Biochemist: The target is a toxin from Rhizobiaceae, possibly a single domain of it: MAARYLFSVSAERDIASIVEHSLASFGDHQTDEYMMEFSRALDLLAANPDMGTPFNHDRSGTIYRRHRHKSHVIYYRKRRSDIFVLRVLHVKMHPDRHL

The starting binder is a nanobody: QVQLVESGGGLVQPGGSLRLSCVASGFSFSTSSRSTMGWFRQAPGKEREGLSRIMVGSSHLTSYSDSVKGRFTISRDNAKNTVYLQMNSLKPEDTAVYYCARSKRWEGWDDDYDYWGQGTQVTVSS

The predicted pose of the binder on its target:
Amino acid sequence: MAARYLFSVSAERDIASIVEHSLASFGDHQTDEYMMEFSRALDLLAANPDMGTPFNHDRSGTIYRRHRHKSHVIYYRKRRSDIFVLRVLHVKMHPDRHL
Amino acid sequence: QVQLVESGGGLVQPGGSLRLSCVASGFSFSTSSRSTMGWFRQAPGKEREGLSRIMVGSSHLTSYSDSVKGRFTISRDNAKNTVYLQMNSLKPEDTAVYYCARSKRWEGWDDDYDYWGQGTQVTVSS
Repeated sequence: MAARYLFSVSAERDIASIVEHSLASFGDHQTDEYMMEFSRALDLLAANPDMGTPFNHDRSGTIYRRHRHKSHVIYYRKRRSDIFVLRVLHVKMHPDRHL
Repeated sequence: QVQLVESGGGLVQPGGSLRLSCVASGFSFSTSSRSTMGWFRQAPGKEREGLSRIMVGSSHLTSYSDSVKGRFTISRDNAKNTVYLQMNSLKPEDTAVYYCARSKRWEGWDDDYDYWGQGTQVTVSS
């Protein structure tokens, strides 16, 4: 079976930073719980790719979507058989500055 | 002591499938927060290449390299302390020694994997 979600290079780095920050701020237990919930959110989003709020953020007119999960926003686009996660940014970050 | 033992390699024809297993000992998937298990491969004369990784513990977050997405699937069974790599639509260029590895953190595709298995040979040939 093919993967249901895939990450850009930037999204991989975003996730690594989230884990590191969460460990430093909240410790092991809270971080493990957050990552469990995050993985479940990705599964739900992949199964329901239209649930994210659409927005247009590139020159080609490609429709991207965003979905808030707790203190972070998952920015993604739909693809034929999966979702492609572009960024995972804290809710205080403006997407135009980081996308 | 952390030990990782891969199995399931072998000779297969192009278009075939194999399922690799990696049994871990010296730590428990069920109680290891944030540990990441990964699959890598190295063909003769080439650098080691990361293929896929999965967070163990409570999360099942997965990631794949571009070279294998759509063909390979990583999974795990916490009760058996085992991670798997299902490889489908195999090609001659998939011929390599396949390694599983562990990291204590979700990182990129390299540098922070602190334990490695001995490897299992996969050969895709007519």

How does it sit?

Structural biologist: All structures and binding effects here are predicted, not measured. Numbering runs sequentially along each chain, not by an antibody scheme.

CDR2 supplies most of the interface. Its R53 forms a salt bridge with target E12, M55 and S59 meet target M35, and L61 rests against the target's aromatic Y5, F7 and F38. In CDR1, S33 and R34 lie along the target helix bearing D28 and D32, while W106 in CDR3 covers target I15 and A16. Framework residues S63, Y64 and K69 also make contact.

Biochemist: What happens in the first round, S59I+W106M?

Structural biologist: It ranks lower than the start, which remains the reference, meaning the best design so far. Binder S59 hydrogen-bonds to target S39 and the backbone of M35. Isoleucine lacks the hydroxyl for that, and methionine offers less flat surface than W106. Either could matter, but the variant has no reliable placement to inspect.

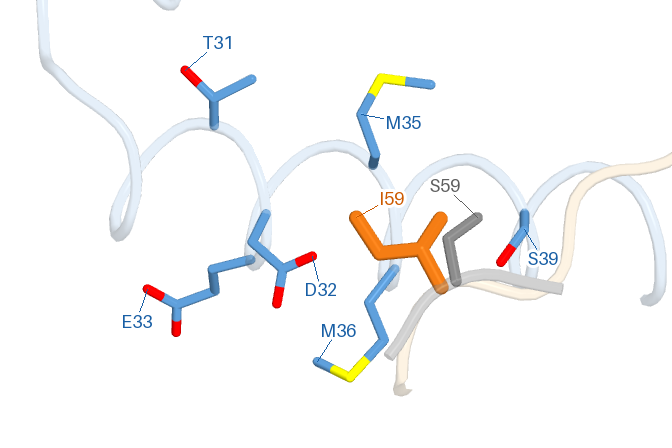
S59I is laid onto the reference pose near target M35 and S39, with the old side chain gray, the new one orange and target residues blue. In every panel, a dashed line is a polar contact in that particular model; the description keeps to bonds found in a majority of the models.

Biochemist: How about R53K+R105G?

Structural biologist: That ranks far higher and becomes the reference. K53 keeps the salt bridge to target E12, and binder position 105 has no steady contact before or after. The backbone of S58 gains a hydrogen bond to target D32, while binder R34 and H60 lose some packing. These contacts hardly explain so large a gain. Glycine may let CDR3 settle differently, but neither replacement can be credited alone.

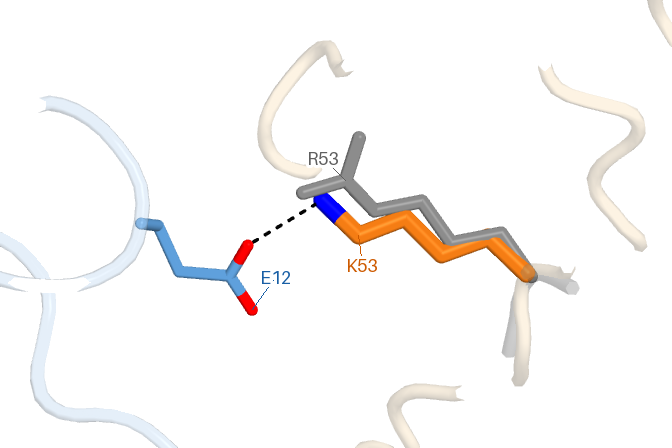
R53K is shown beside target E12.

Biochemist: With those carried forward, what does R34E+T62M do?

Structural biologist: The modelled interface deteriorates sharply, and no dependable pose emerges. In the reference, R34 touches target L23, and the backbone of T62 hydrogen-bonds to target Y5. Glutamate would bring negative charge near target D28, so repulsion is plausible. Methionine might also hold the backbone less well than the beta-branched threonine.

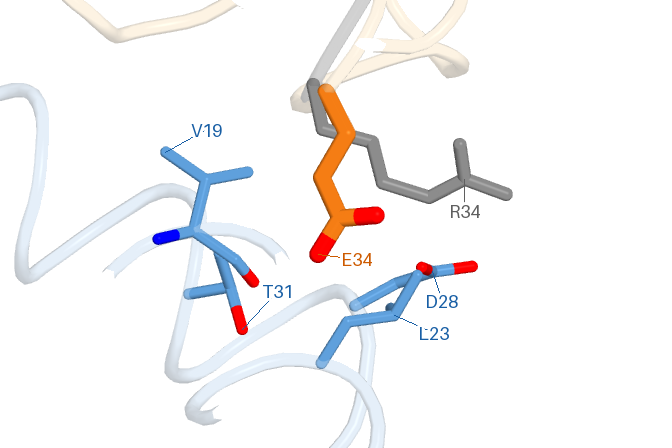
R34E is overlaid on the reference pose near target L23, D28 and T31.

Biochemist: And S33Y+R34V?

Structural biologist: It is inferior by the score. Binder S33 contacts target D32 and hydrogen-bonds to the backbone of D28, whereas Y33 lies against target E12, R13 and A16. Position 34 trades target L23 for F7 and I15. The nanobody adopts a different pose, with these more hydrophobic side chains on surface that CDR2 and CDR3 otherwise occupy.

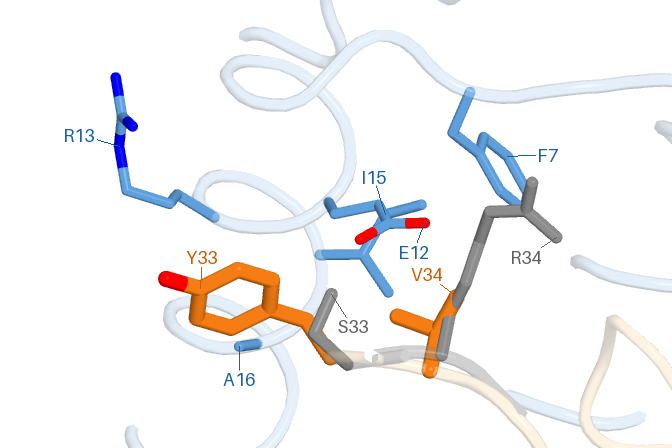
S33Y+R34V appears with target F7, E12, R13, I15 and A16, the old binder laid onto the new pose.

Biochemist: What comes of R34A+S58R?

Structural biologist: The modelled interface improves, making this the reference. The small A34 fits against target L23 and T31. R58 keeps the backbone hydrogen bond to target D32 and lies along D32 and M36, an acidic and nonpolar patch that should suit a long, positive side chain. Binder K104 also gains contact with target L23 and a salt bridge to D28. Perhaps removing R34 makes room for it, though the two replacements are not separated.

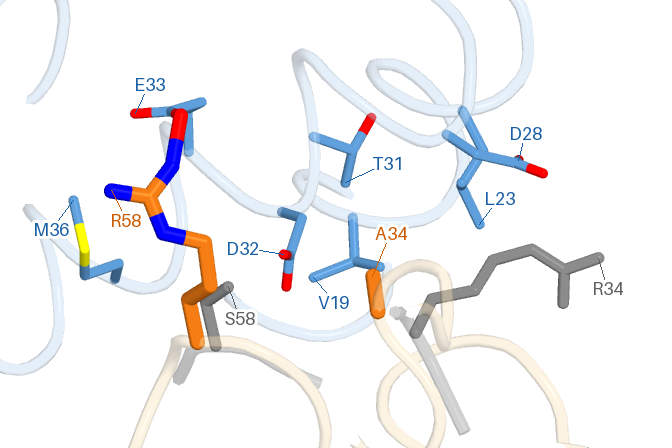
R34A+S58R is shown with target L23, D28, T31, D32 and M36.

Biochemist: Building on that, how does M55S+H60Y fare?

Structural biologist: It ranks far lower. Binder M55 sits against target M35, which the shorter serine scarcely reaches. The backbone of H60 hydrogen-bonds to target S39, but Y60 only brushes target Y5 and S39. Binder S59 also loses its bond to the backbone of target M35, suggesting that this stretch of CDR2 loosens.

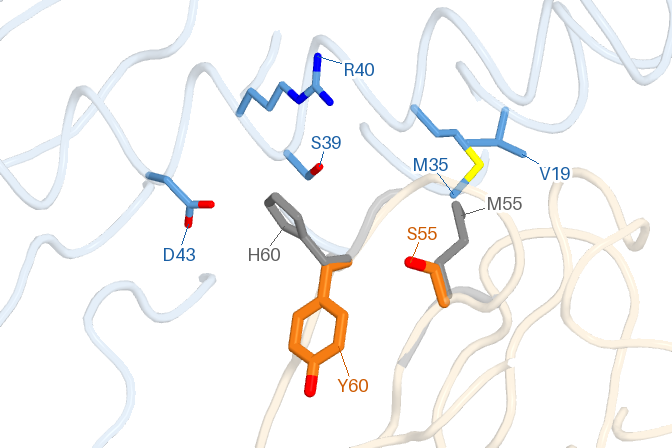
M55S+H60Y is shown near target M35, S39 and D43.

Biochemist: Where does K53R+R58L land?

Structural biologist: It is far inferior by the score and cannot be placed with confidence. Leucine would remove the positive charge beside target D32. Arginine at binder position 53 pairs with target E12 in the starting design, so its charge is suitable, although its shape may fit less well than lysine's.

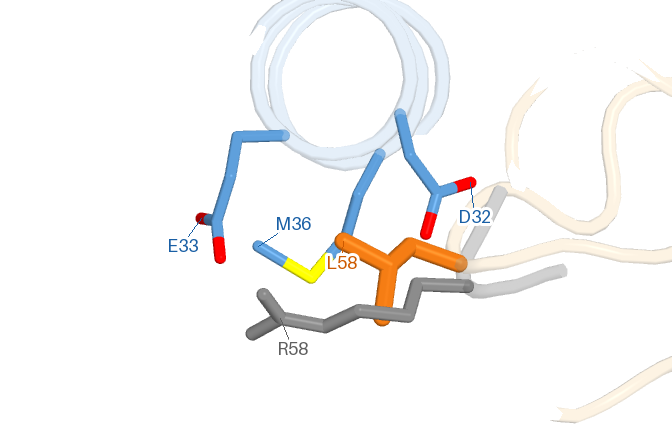
R58L is superimposed on the reference pose beside target D32, E33 and M36.

Biochemist: What about G57I+G105D?

Structural biologist: The pair is predicted to be severely damaging, with no trustworthy pose. Binder G57 only grazes target D32, and G105 does the same to target V19 and L23, so lost contacts explain little. These glycines may allow tight turns or a close approach that larger side chains obstruct.

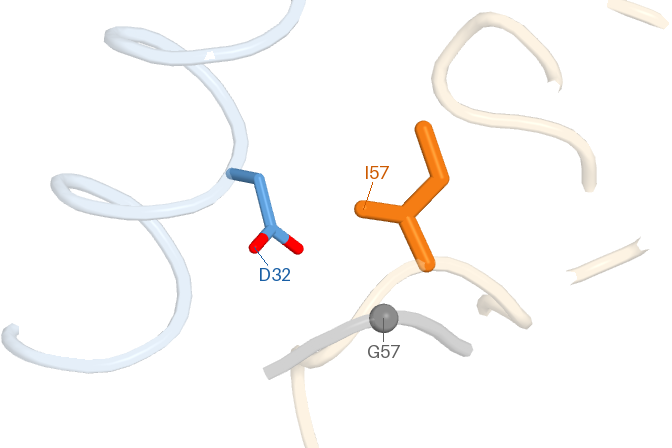
G57I is shown next to target D32.

Biochemist: And the round with G57N+L61V?

Structural biologist: It ranks far lower, and its placement is uncertain. Binder L61 reaches target Y5, F7 and F38, and valine, though still hydrophobic, may be too short to fill that space. Asparagine could also crowd target D32, where glycine makes only slight contact.

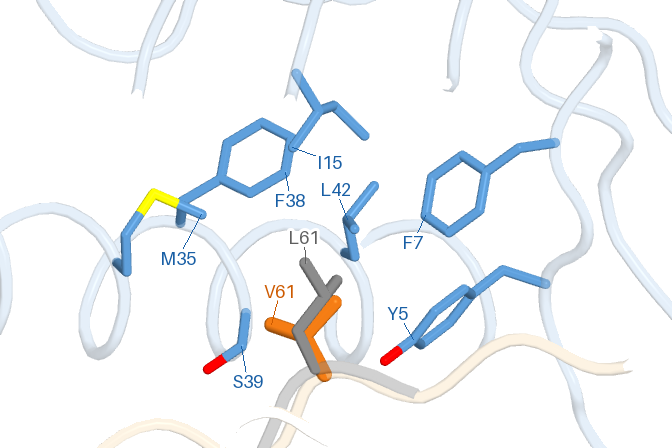
L61V is laid onto the reference pose among target Y5, F7, F38 and L42.

Biochemist: What is the effect of S59I+L61I?

Structural biologist: The modelled interface deteriorates greatly. Binder position 59 exchanges its hydrogen bonds for packing against target F7, F38 and S39, while I61 leaves target Y5 and F38 to sit by F7, E12 and I15. The pose shifts. CDR1 gains backbone hydrogen bonds to target D32, but K53 loses target E12 and M55 loses target M35, apparently a poor trade.

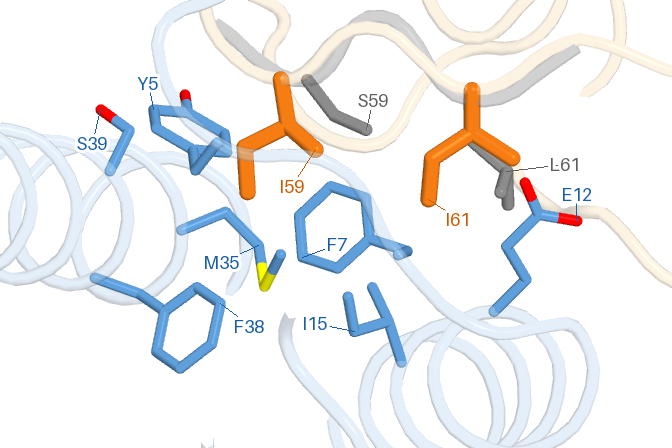
S59I+L61I appears with target F7, E12, I15, F38 and S39, the old binder overlaid on the new pose.

Biochemist: How does R58F+T62Q compare?

Structural biologist: By the score, it is much inferior. F58 leaves the arginine's site at target D32 and M36 for the hydrophobic patch around Y5, F7, F38 and L42. Q62 lacks the backbone bond to target Y5 and merely skims target E12. The pose shifts, and binder K53 loses its salt bridge. The aromatic ring may be pulling the loop toward the site L61 normally fills.

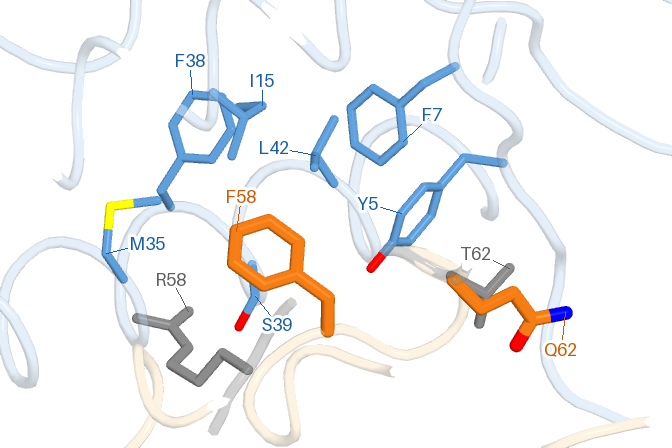
R58F+T62Q appears with target Y5, F7, M35 and F38, the old binder laid onto the new pose.

Biochemist: What does R58L+H60G give?

Structural biologist: A variant that ranks far lower, with no settled pose. Binder R58 and H60 hydrogen-bond through their backbones to target D32 and S39, respectively. Other residues could in principle keep those bonds, so lost charge or a more flexible loop may be responsible.

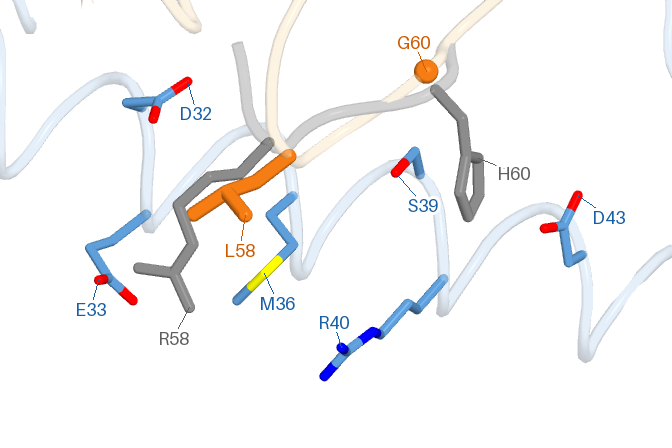
R58L+H60G is overlaid on the reference pose near target D32, M36, S39 and D43.

Biochemist: And K53I+L61I?

Structural biologist: That is predicted to be highly damaging, and the binding mode is unresolved. Isoleucine cannot reproduce the salt bridge from K53 to target E12. At binder position 61 it keeps leucine's size but branches closer to the backbone, which may suit the target's aromatic patch less well.

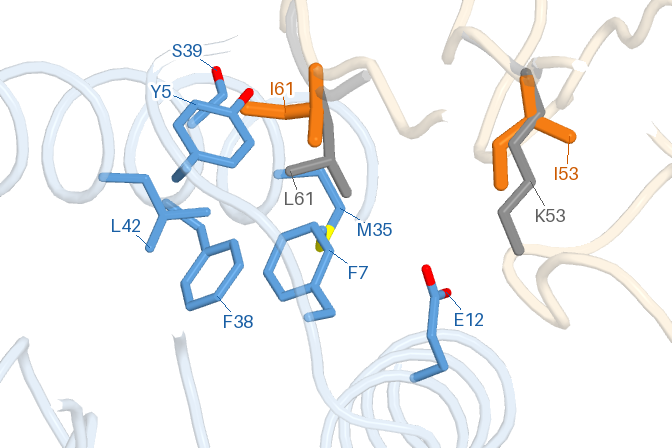
K53I+L61I is laid onto the reference pose beside target Y5, F7, E12 and F38.

Biochemist: How does A34V+L61G turn out?

Structural biologist: It ranks far below the reference, without a credible pose. Glycine removes the whole side chain that meets target Y5, F7 and F38, and valine may crowd the space A34 occupies by target L23 and T31. Every L61 replacement so far fares badly, though always alongside another change.

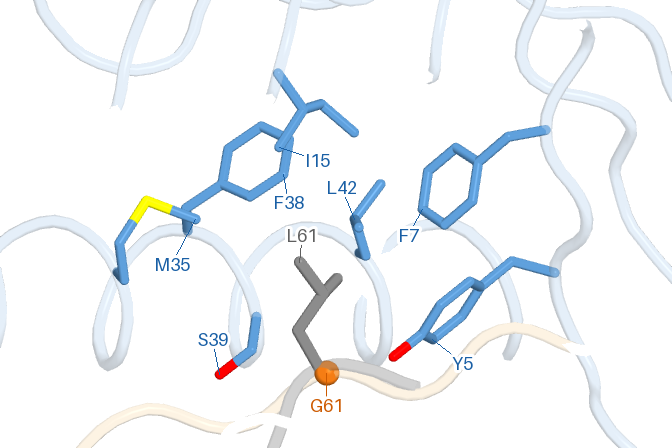
L61G is superimposed on the reference pose among target Y5, F7 and F38.

Biochemist: What happens with R58L+S59P?

Structural biologist: The modelled interface deteriorates markedly, and the pose is different. L58 moves away from target D32 and M36 to I15, M35, F38 and S39. P59 loses the serine's hydrogen bonds and makes only glancing contact with target Y5. Proline has no hydroxyl and restricts the backbone, so it may reshape the loop.

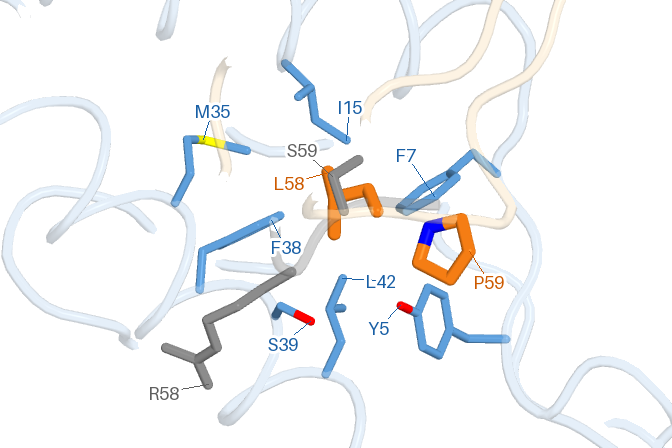
R58L+S59P appears with target Y5, I15, M35, F38 and S39, the old binder overlaid on the new pose.

Biochemist: And R58F+T62Y?

Structural biologist: It ranks lower. F58 again moves to the patch around target Y5, F38 and L42, while Y62 gives up the backbone bond to target Y5 and only brushes L6 and E12. In the shifted pose, binder S33 gains contacts with target D32, M35 and M36, but A34 loses target T31 and K53 its salt bridge. The new packing seems not to repay those losses.

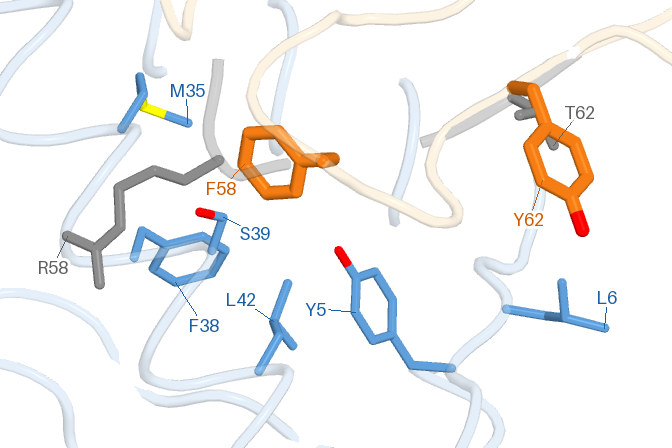
R58F+T62Y appears with target Y5, L6, F38 and L42, the old binder laid onto the new pose.

Biochemist: Which design ranks highest overall?

Structural biologist: The one carrying R34A+R53K+S58R+R105G. It is far superior to the start by the score, and its predicted interface is moderately confident. Its sequence is: QVQLVESGGGLVQPGGSLRLSCVASGFSFSTSSASTMGWFRQAPGKEREGLSKIMVGRSHLTSYSDSVKGRFTISRDNAKNTVYLQMNSLKPEDTAVYYCARSKGWEGWDDDYDYWGQGTQVTVSS

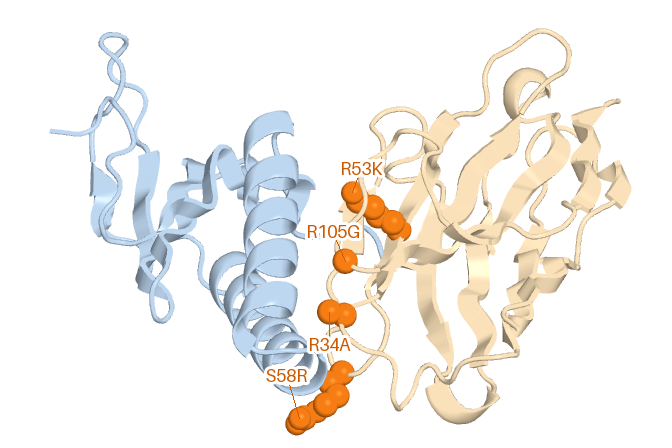
The whole final complex is shown with the target pale blue, the binder pale orange and side chains that differ from the start as orange spheres.

Biochemist: So what does this target want from a binder?

Structural biologist: The predictions favor an interface centred on CDR2, although paired replacements leave each individual preference an inference. That means lysine at 53 for target E12, methionine at 55 for target M35, and arginine at 58 along target D32 and M36. A small hydroxyl side chain at 59 bonds to the target helix, and leucine at 61 fills the aromatic patch. The backbones of H60 and T62 hold target S39 and Y5. Around this core, the favored design has a small A34, K104 paired with target D28, W106 over target I15 and A16, and glycines at 57 and 105.

The predictions disfavor combinations that put hydrophobic residues at binder positions 58 or 59, shorten or reshape L61, enlarge those glycines, or bring negative charge near target D28. Above all, they disfavor new hydrophobic contacts that come at the cost of the pose and its salt bridge to target E12.